Engineer: The target is a peptidoglycan binding domain-containing protein from Alphaproteobacteria: MQVNAGGNAIKILQRLMQNFGQNLTVDGALGPKTCKIAHELWAQAPDHTVDAYGIARRNYYYQLADRRATSRKYARRRDGGKGGWIRRAEEFISPRFQLTDMEHQQRTASWA

The starting nanobody, numbered sequentially along its chain, is: EVQLVESGGGLVQAGGSLRLSCVASGITSSRGIYAWYRQPPGNERDWVATIFSDFTTYADSVKGRFTVSRDNAKNTLYLQMNSLEPEDTATYYCWDDFNSIWGQGTLVTVSS

Co-folded model of the target and the binder:
């Protein structure tokens, strides 16, 4: 499900935690505070937490492609459709939270 | 390209109510994570509330008094603030995780 346990995956989780009001540093390290907060979030709202993390991971790939033009092909196909990064991220997001084709096209419209 | 514009701030007496709005001027995802933050005068920006689909969560200091909601048809995020206290005085900002953008802020002043 997750990409490897590298710094990017942990930073995505930590940014999500900040968006849910947790006070922590986004440093990419799976330390005691990050582990405690993850346990609390999964216990409190497991289904929402799984979807929220998948959404955060998908959004991270769009943000990465925003700043790295050479990565855009992994997020947007030549025909304008969802690239492999987006499709894989959305496999772990409930269908009702997956982007429509229009939303994806509009999100990537500024990519030359 | 996408911009967030907060409105609805102003001067209000303690115990009063205000509803803040955050309107996106472009296309955002109705399936994203959105949040309100506030920055009291001379202080750092503090998290207030997050909404993700029908899941909402709040800072302890505002639970029971503030309600976050979203109208997808209007592309608008709301913060209903009731039973306002002088400690709620701050500039309120909305955050769109999908586009990774902040609004410009709207000032709320609560007088005793």
């Amino acid at each position: 499900m997750q990409v490897n346990a590298g710094g990017n995956a942990i930073k995505i989780l930590q940014r999500l935690m900040q968006n849910f009001g947790q006070n922590l540093t986004v440093d990419g390290a799976l330390g005691p505070k990050t582990c405690k907060i993850a346990h609390e979030l999964w216990a409190q709202a497991p289904d929402h937490t799984v979807d929220a993390y998948g959404i955060a991971r998908r959004n991270y790939y769009y943000q990465l492609a925003d700043r790295r033009a050479t990565s855009r092909k992994y997020a947007r196909r030549r025909d304008g459709g969802k690239g492999g990064w987006i499709r894989r991220a959305e496999e772990f997001i409930s269908p009702r939270f997956q982007l429509t084709d229009m939303e994806h096209q509009q999100r990537t419209a500024s990519w030359a | 390209e996408v911009q967030l514009v907060e409105s609805g701030g102003g001067l209000v007496q303690a115990g009063g109510s205000l509803r803040l709005s955050c309107v996106a001027s472009g296309i955002t995802s109705s399936r994203g994570i959105y949040a309100w933050y506030r920055q009291p005068p001379g202080n750092e920006r503090d998290w207030v509330a997050t909404i993700f689909s029908d899941f909402t969560t709040y800072a302890d200091s505002v639970k029971g008094r503030f309600t976050v909601s979203r109208d997808n048809a209007k592309n608008t995020l709301y913060l209903q603030m009731n039973s306002l206290e002088p400690e709620d005085t701050a500039t309120y900002y909305c955050w769109d995780d999908f586009n990774s953008i902040w609004g410009q802020g709207t000032l709320v002043t609560v007088s005793s």

Analyst: All structures and binding effects here are computed predictions, not laboratory measurements.

Engineer: How does T28K/T50N alter the interaction? The binder's Thr28 in CDR1 grazes the target's Glu103, while Thr50 in CDR2 hydrogen-bonds to Asn19's backbone and rests against Asn19 and Phe20.

Analyst: The predicted interaction is diminished. No reliable pose emerges, so neither change can be singled out. We keep the starting design.

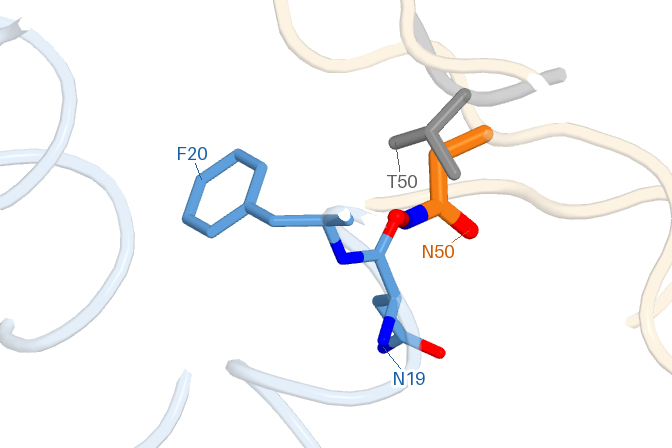
T50N near the target's Asn19 and Phe20, with the old side chain gray, the new one orange and target residues blue. Only one of the repeated predictions is pictured each time, with dashes for its possible hydrogen bonds; the text goes by what most predictions agree on, which may be fewer bonds.

Engineer: Would I27K/F55V/D97G make the complex more or less stable? The binder's Ile27 touches the target's Gln106, Phe55 lies against Phe20, Ala45 and His48, and Asp97 in CDR3 hydrogen-bonds to Asn19, Asn59 and Gln63.

Analyst: Much less stable, by prediction. The pose is uncertain, but losing hydrophobic bulk and a polar side chain together may be too costly.

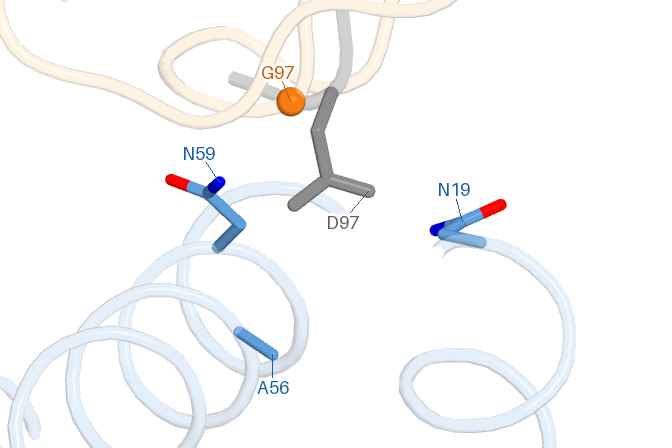
D97G near the target's Asn19, Ala56 and Asn59.

Engineer: Weaker or stronger with F55W alone, at that CDR2 contact with the target's Phe20, Ala45 and His48?

Analyst: Stronger, in the prediction. Trp55 keeps those contacts and adds a hydrogen bond to the target's Gln44. The indole probably suits this patch by offering both a broader ring and an NH donor. This becomes the working design.

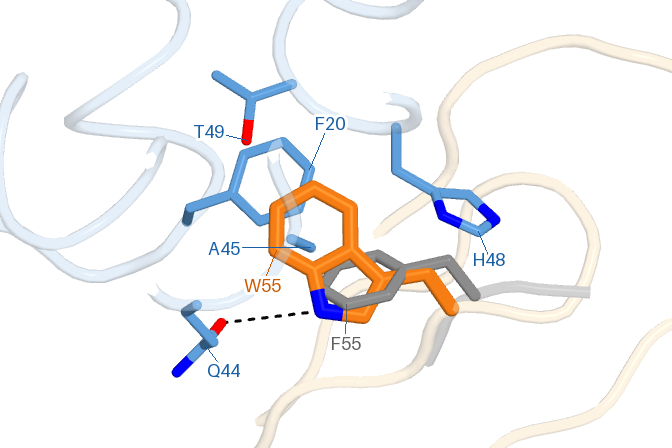
F55W among the target's Phe20, Gln44, Ala45 and His48.

Engineer: Should I worry about W55S/D97H/F98N? Besides Trp55 and the hydrogen-bonding Asp97, it replaces the binder's Phe98, which sits against the target's Asn59, Tyr62, Leu99 and Arg107.

Analyst: Yes, binding is predicted to worsen. Ser55 hydrogen-bonds to the target's His48, while the binder's Asp54 stops doing so. His97 contacts Ala52, Ile55, Ala56 and Asn59, and Asn98 bonds to Arg58. These may not repay the lost tryptophan packing, though the effects are entangled.

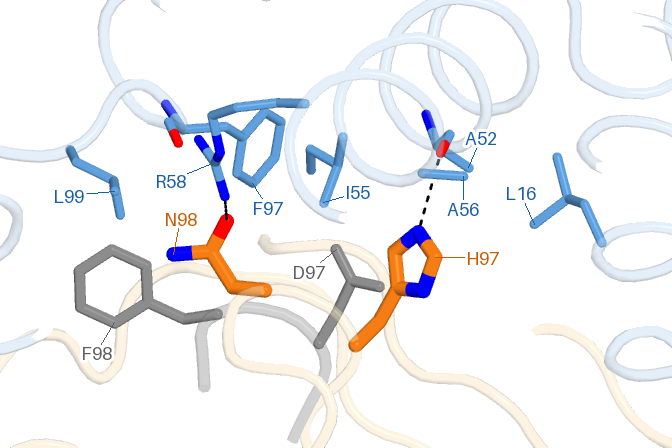
F98N/D97H near the target's Ala52, Ile55, Ala56 and Arg58, with the old binder laid onto the new pose.

Engineer: Is binding better after T50L/W55S, or not? Both binder residues touch the target's Phe20, with Thr50 also bonding to Asn19's backbone and Trp55 to Gln44.

Analyst: It's predicted to be far worse, with no trustworthy pose. Leucine lacks threonine's hydroxyl and serine cannot cover what a ring does, so both may contribute.

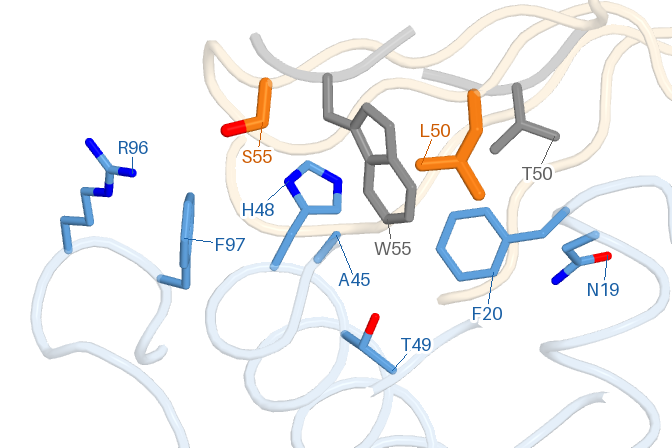
W55S/T50L near the target's Asn19, Phe20, Ala45 and His48.

Engineer: Is binding worse or better with I33Y/T57F? The binder's Ile33 in CDR1 touches the target's Phe20 and Ala52, and Thr57 in CDR2 touches Phe20.

Analyst: Better, as modelled. Tyr33 lies against the target's Leu16, Asn19 and Phe20 and hydrogen-bonds to Asn19, while Phe57 spans Phe20 and Leu41. The binder's Arg31 gains contacts too. The rings plausibly cover this hydrophobic surface more fully, and both join the working design.

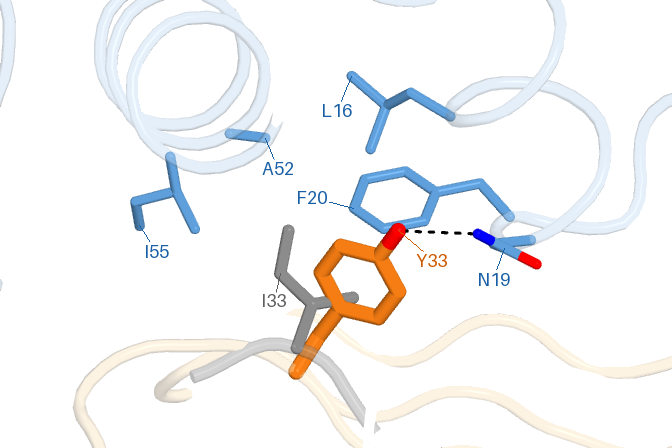
I33Y beside the target's Leu16, Asn19 and Phe20.

Engineer: What does S53V/D54N/F57E do to the interaction? In CDR2, Ser53 touches the target's Phe97, Asp54 bonds to His48, and Phe57 covers Phe20 and Leu41.

Analyst: The predicted interaction is greatly diminished. Val53 and Asn54 keep their partners. Glu57 still touches Phe20 and bonds to Gln44, but leaves Leu41, and the binder's Trp55 loses Gln44. A charge on this hydrophobic patch is the likeliest cause.

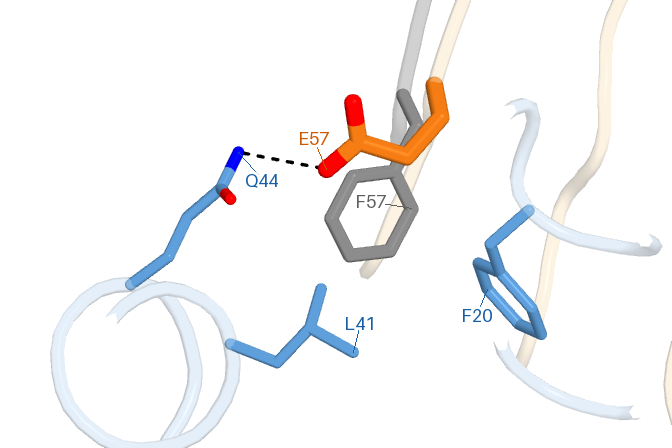
F57E near the target's Phe20, Leu41 and Gln44.

Engineer: Would F98N alone make the complex more or less stable? That CDR3 ring now rests on the target's Tyr62, Leu99 and Arg107.

Analyst: More stable, by prediction. Asn98 hydrogen-bonds to the target's Arg58 and Asn59 and, through its own backbone, to Arg107. The binder's Val2 and Ile27 gain contacts with Gln106. A smaller residue may let the loop settle among these polar groups. So this change probably wasn't what hurt the earlier triple mutant, and we carry it forward.

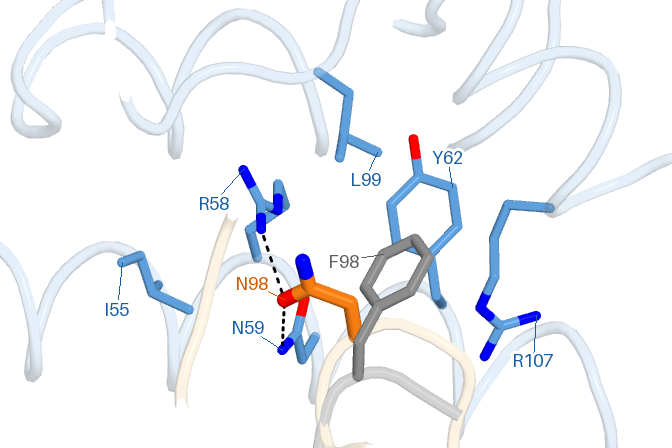
F98N near the target's Arg58, Asn59, Tyr62 and Arg107.

Engineer: Weaker or stronger with F57D, replacing the ring against the target's Phe20 and Leu41?

Analyst: Much weaker, the prediction says. Asp57 hardly reaches Phe20, and the binder's Trp55 loses Leu41 as well. This single change supports the idea that a carboxylate is a poor substitute for hydrophobic packing here.

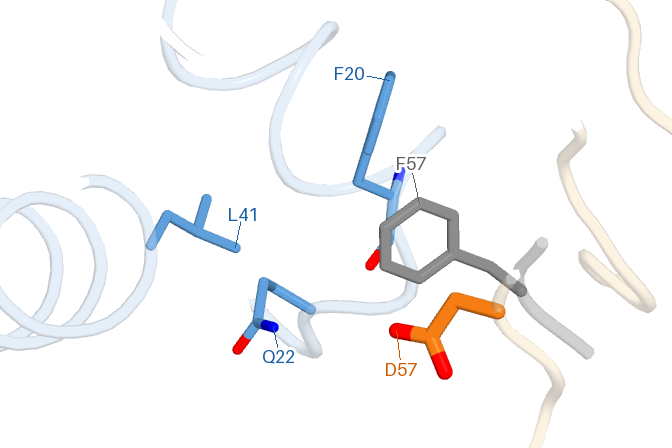
F57D near the target's Phe20 and Leu41.

Engineer: Is S100N cause for worry? The binder's Ser100 in CDR3 touches the target's Gln63 and hydrogen-bonds to it and Arg107.

Analyst: No, predicted binding is about the same. Asn100 still touches Gln63 but makes neither bond, and the binder's Asn98 loses its bond to Asn59. New contacts with Glu103 and Asn19 elsewhere may compensate. We keep Ser100.

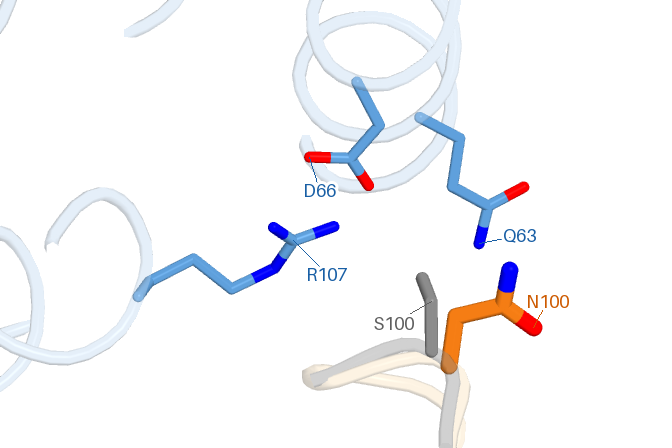
S100N near the target's Gln63 and Arg107.

Engineer: Is binding better after R31N/N98L/N99Y, or not? The binder's Arg31 in CDR1 forms a salt bridge with the target's Glu103, bonds to Arg58 and Arg96, and touches Phe97 and Leu99. Asn98 bonds to Arg58, Asn59 and Arg107, which Asn99 only skims.

Analyst: Better, yes, as computed. Asn31 retains only Phe97. Leu98, however, fits against the target's Asn59, Tyr62, Leu99 and Arg107, keeping the backbone bond, and Tyr99 lies on Arg107 and bonds to Gln106. Tyr33 trades its Asn19 bond for contact with the target's Ile55. The CDR3 gains may outweigh the lost salt bridge, though nothing separates them. All three enter the working design.

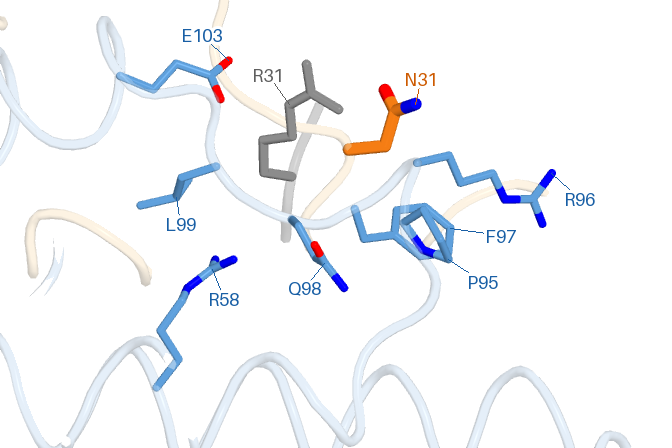
R31N near the target's Arg96, Phe97 and Glu103.

Engineer: Worse or better with Y33R? That binder ring now lies against the target's Leu16, Phe20 and Ile55.

Analyst: Worse, in the prediction. Arg33 keeps only Leu16, the binder's Trp47 loses its bond to Asn19, and Trp55 loses Leu41 and Gln44. A flexible, charged chain probably fills this nonpolar site poorly.

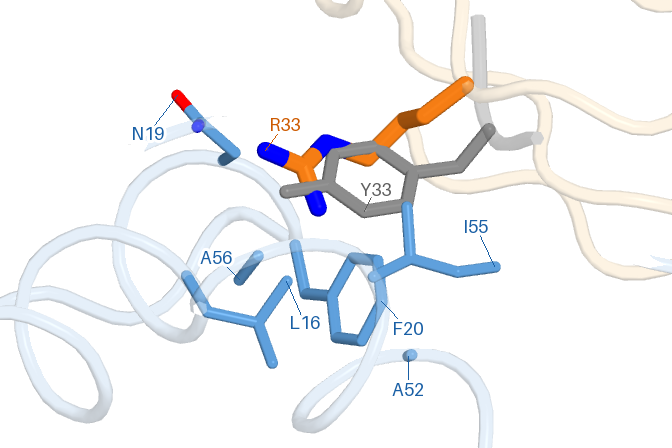
Y33R among the target's Leu16, Phe20 and Ile55.

Engineer: How does S100G alter the interaction? The binder's Ser100 now just rests on the target's Gln63.

Analyst: It leaves the predicted interaction essentially unaltered. Gly100 hardly reaches Gln63, suggesting that this side chain contributes little. Ser100 stays.

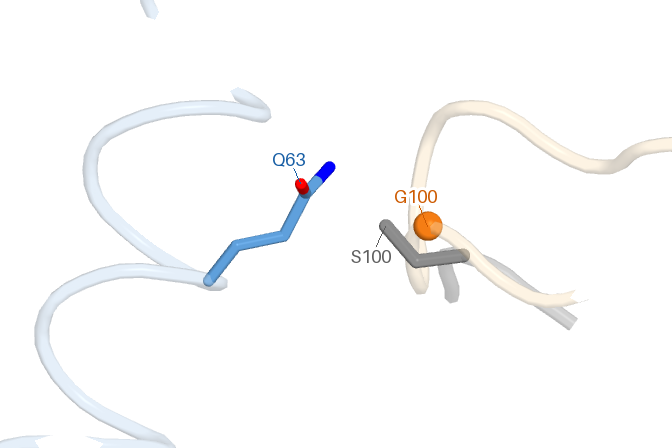
S100G beside the target's Gln63.

Engineer: Would D54S/F57D/Y99F make the complex more or less stable? The binder's Asp54 bonds to the target's His48, Phe57 covers Phe20 and Leu41, and Tyr99 bonds to Gln106 and lies on Arg107.

Analyst: Far less stable, as modelled. Ser54 and Asp57 make only glancing contact, while Phe99 touches Gln106 and Arg107 without the hydrogen bond. F57D alone was already predicted to be very costly, so this says little about the other two.

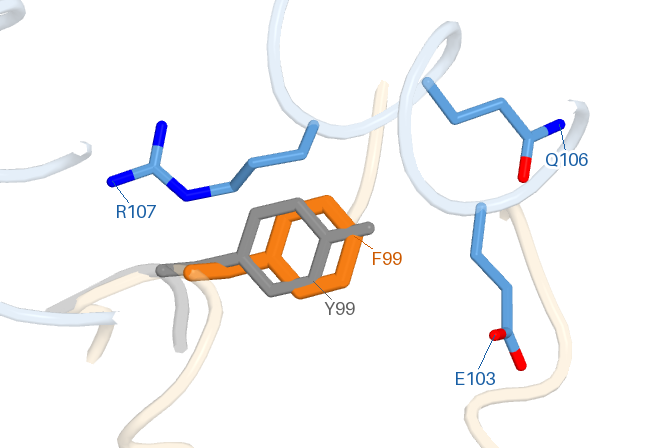
Y99F near the target's Gln106 and Arg107.

Engineer: Weaker or stronger with S53N/F57Y? The binder's Ser53 touches the target's Phe97, and Phe57 still spans Phe20 and Leu41.

Analyst: Weaker, by prediction. Asn53 keeps Phe97, but Tyr57 loses Leu41, and the binder's Phe52 slips off Phe97. The added hydroxyl may be unwelcome beside leucine, or the larger Asn53 may shift the loop.

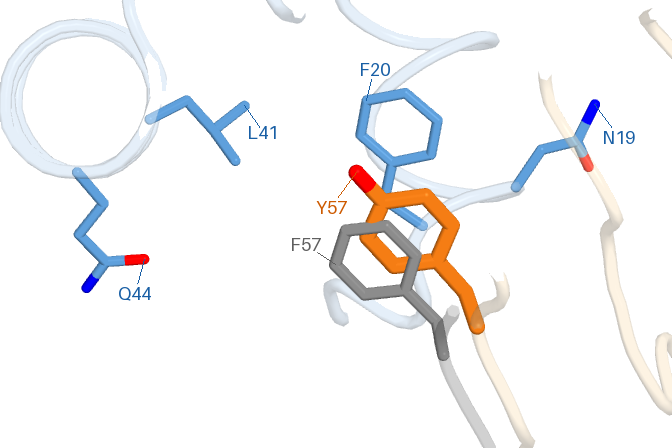
F57Y near the target's Phe20 and Leu41.

Engineer: Should I worry about S53T/Y99M? The binder's Ser53 rests on the target's Phe97, and Tyr99 contacts Gln106 and Arg107.

Analyst: Yes, binding is expected to worsen. Thr53 keeps Phe97, and Met99 keeps Arg107 but loses the Gln106 bond. In CDR2, Trp55 loses Gln44 and Phe57 loses Leu41. The contacts don't reveal which change is responsible.

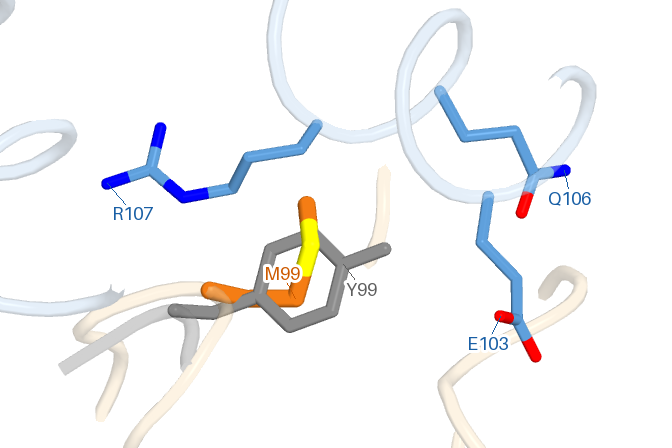
Y99M near the target's Gln106 and Arg107.

Engineer: Is binding better after N31R/D97S/S100N, or not? The binder's Asn31 touches the target's Phe97, Asp97 bonds to Asn59 and Gln63, and Ser100 rests on Gln63.

Analyst: Better, yes, in the prediction. Arg31 regains its salt bridge with the target's Glu103, its bonds to Arg58 and Arg96, and packing along Phe97 to Leu99. Ser97 bonds to Asn59 and Gln63, Asn100 touches Gln63, and the binder's Leu98 adds a backbone bond to Gln63. The restored arginine is a plausible contributor, but it isn't isolated. All three are kept.

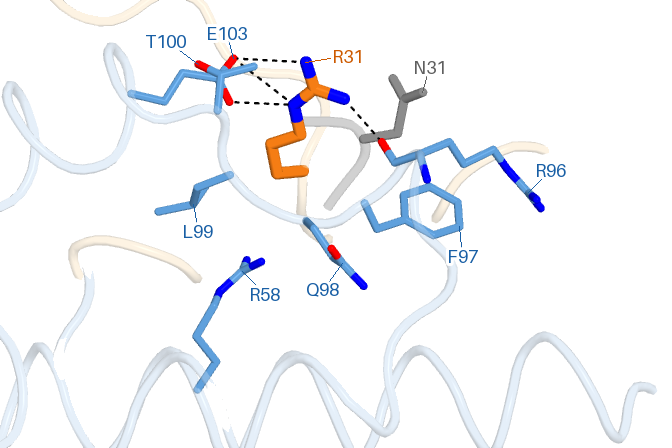
N31R near the target's Arg58, Arg96, Phe97 and Glu103.

Engineer: Which design comes out best overall?

Analyst: That last mutant, which carries I33Y/F55W/T57F/D97S/F98L/N99Y/S100N relative to the start. It has a confidently modelled interface and is predicted to bind far better than the starting nanobody: EVQLVESGGGLVQAGGSLRLSCVASGITSSRGYYAWYRQPPGNERDWVATIFSDWTFYADSVKGRFTVSRDNAKNTLYLQMNSLEPEDTATYYCWDSLYNIWGQGTLVTVSS

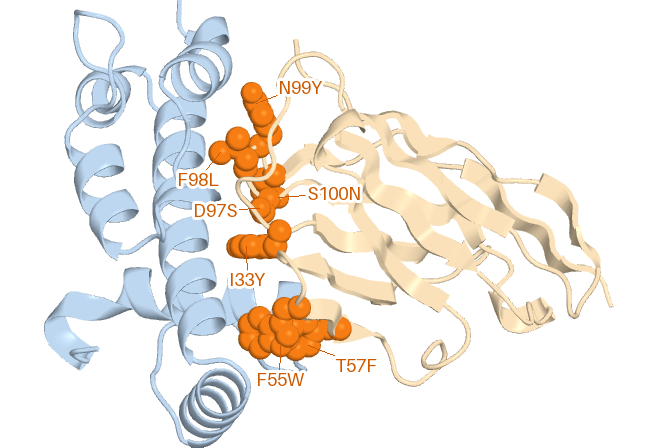
The whole final complex, with the target pale blue, the binder pale orange and side chains that differ from the start as orange spheres.

Engineer: So what does this target want from a binder?

Analyst: The predictions favor aromatic cover around the target's Phe20, Leu16 and Leu41, supplied by the binder's Tyr33, Trp55 and Phe57 alongside the untested Trp47 and Phe52. Trp55 also bonds to Gln44, and Thr50 to Asn19's backbone.

In CDR3, they favor a hydrogen-bonding residue at 97 facing the target's Asn59 and Gln63, asparagine or leucine at 98, and probably tyrosine at 99 against Arg107. Position 100 tolerates serine, asparagine or glycine. Arg31 pairs well with the target's Glu103, though a design improved without it.

The clearest things to avoid are acids at the binder's position 57 and arginine at 33. Every mutant that shrank 55, replaced Thr50 or enlarged Ser53 also fared worse, but always alongside other changes, so those warnings are less certain.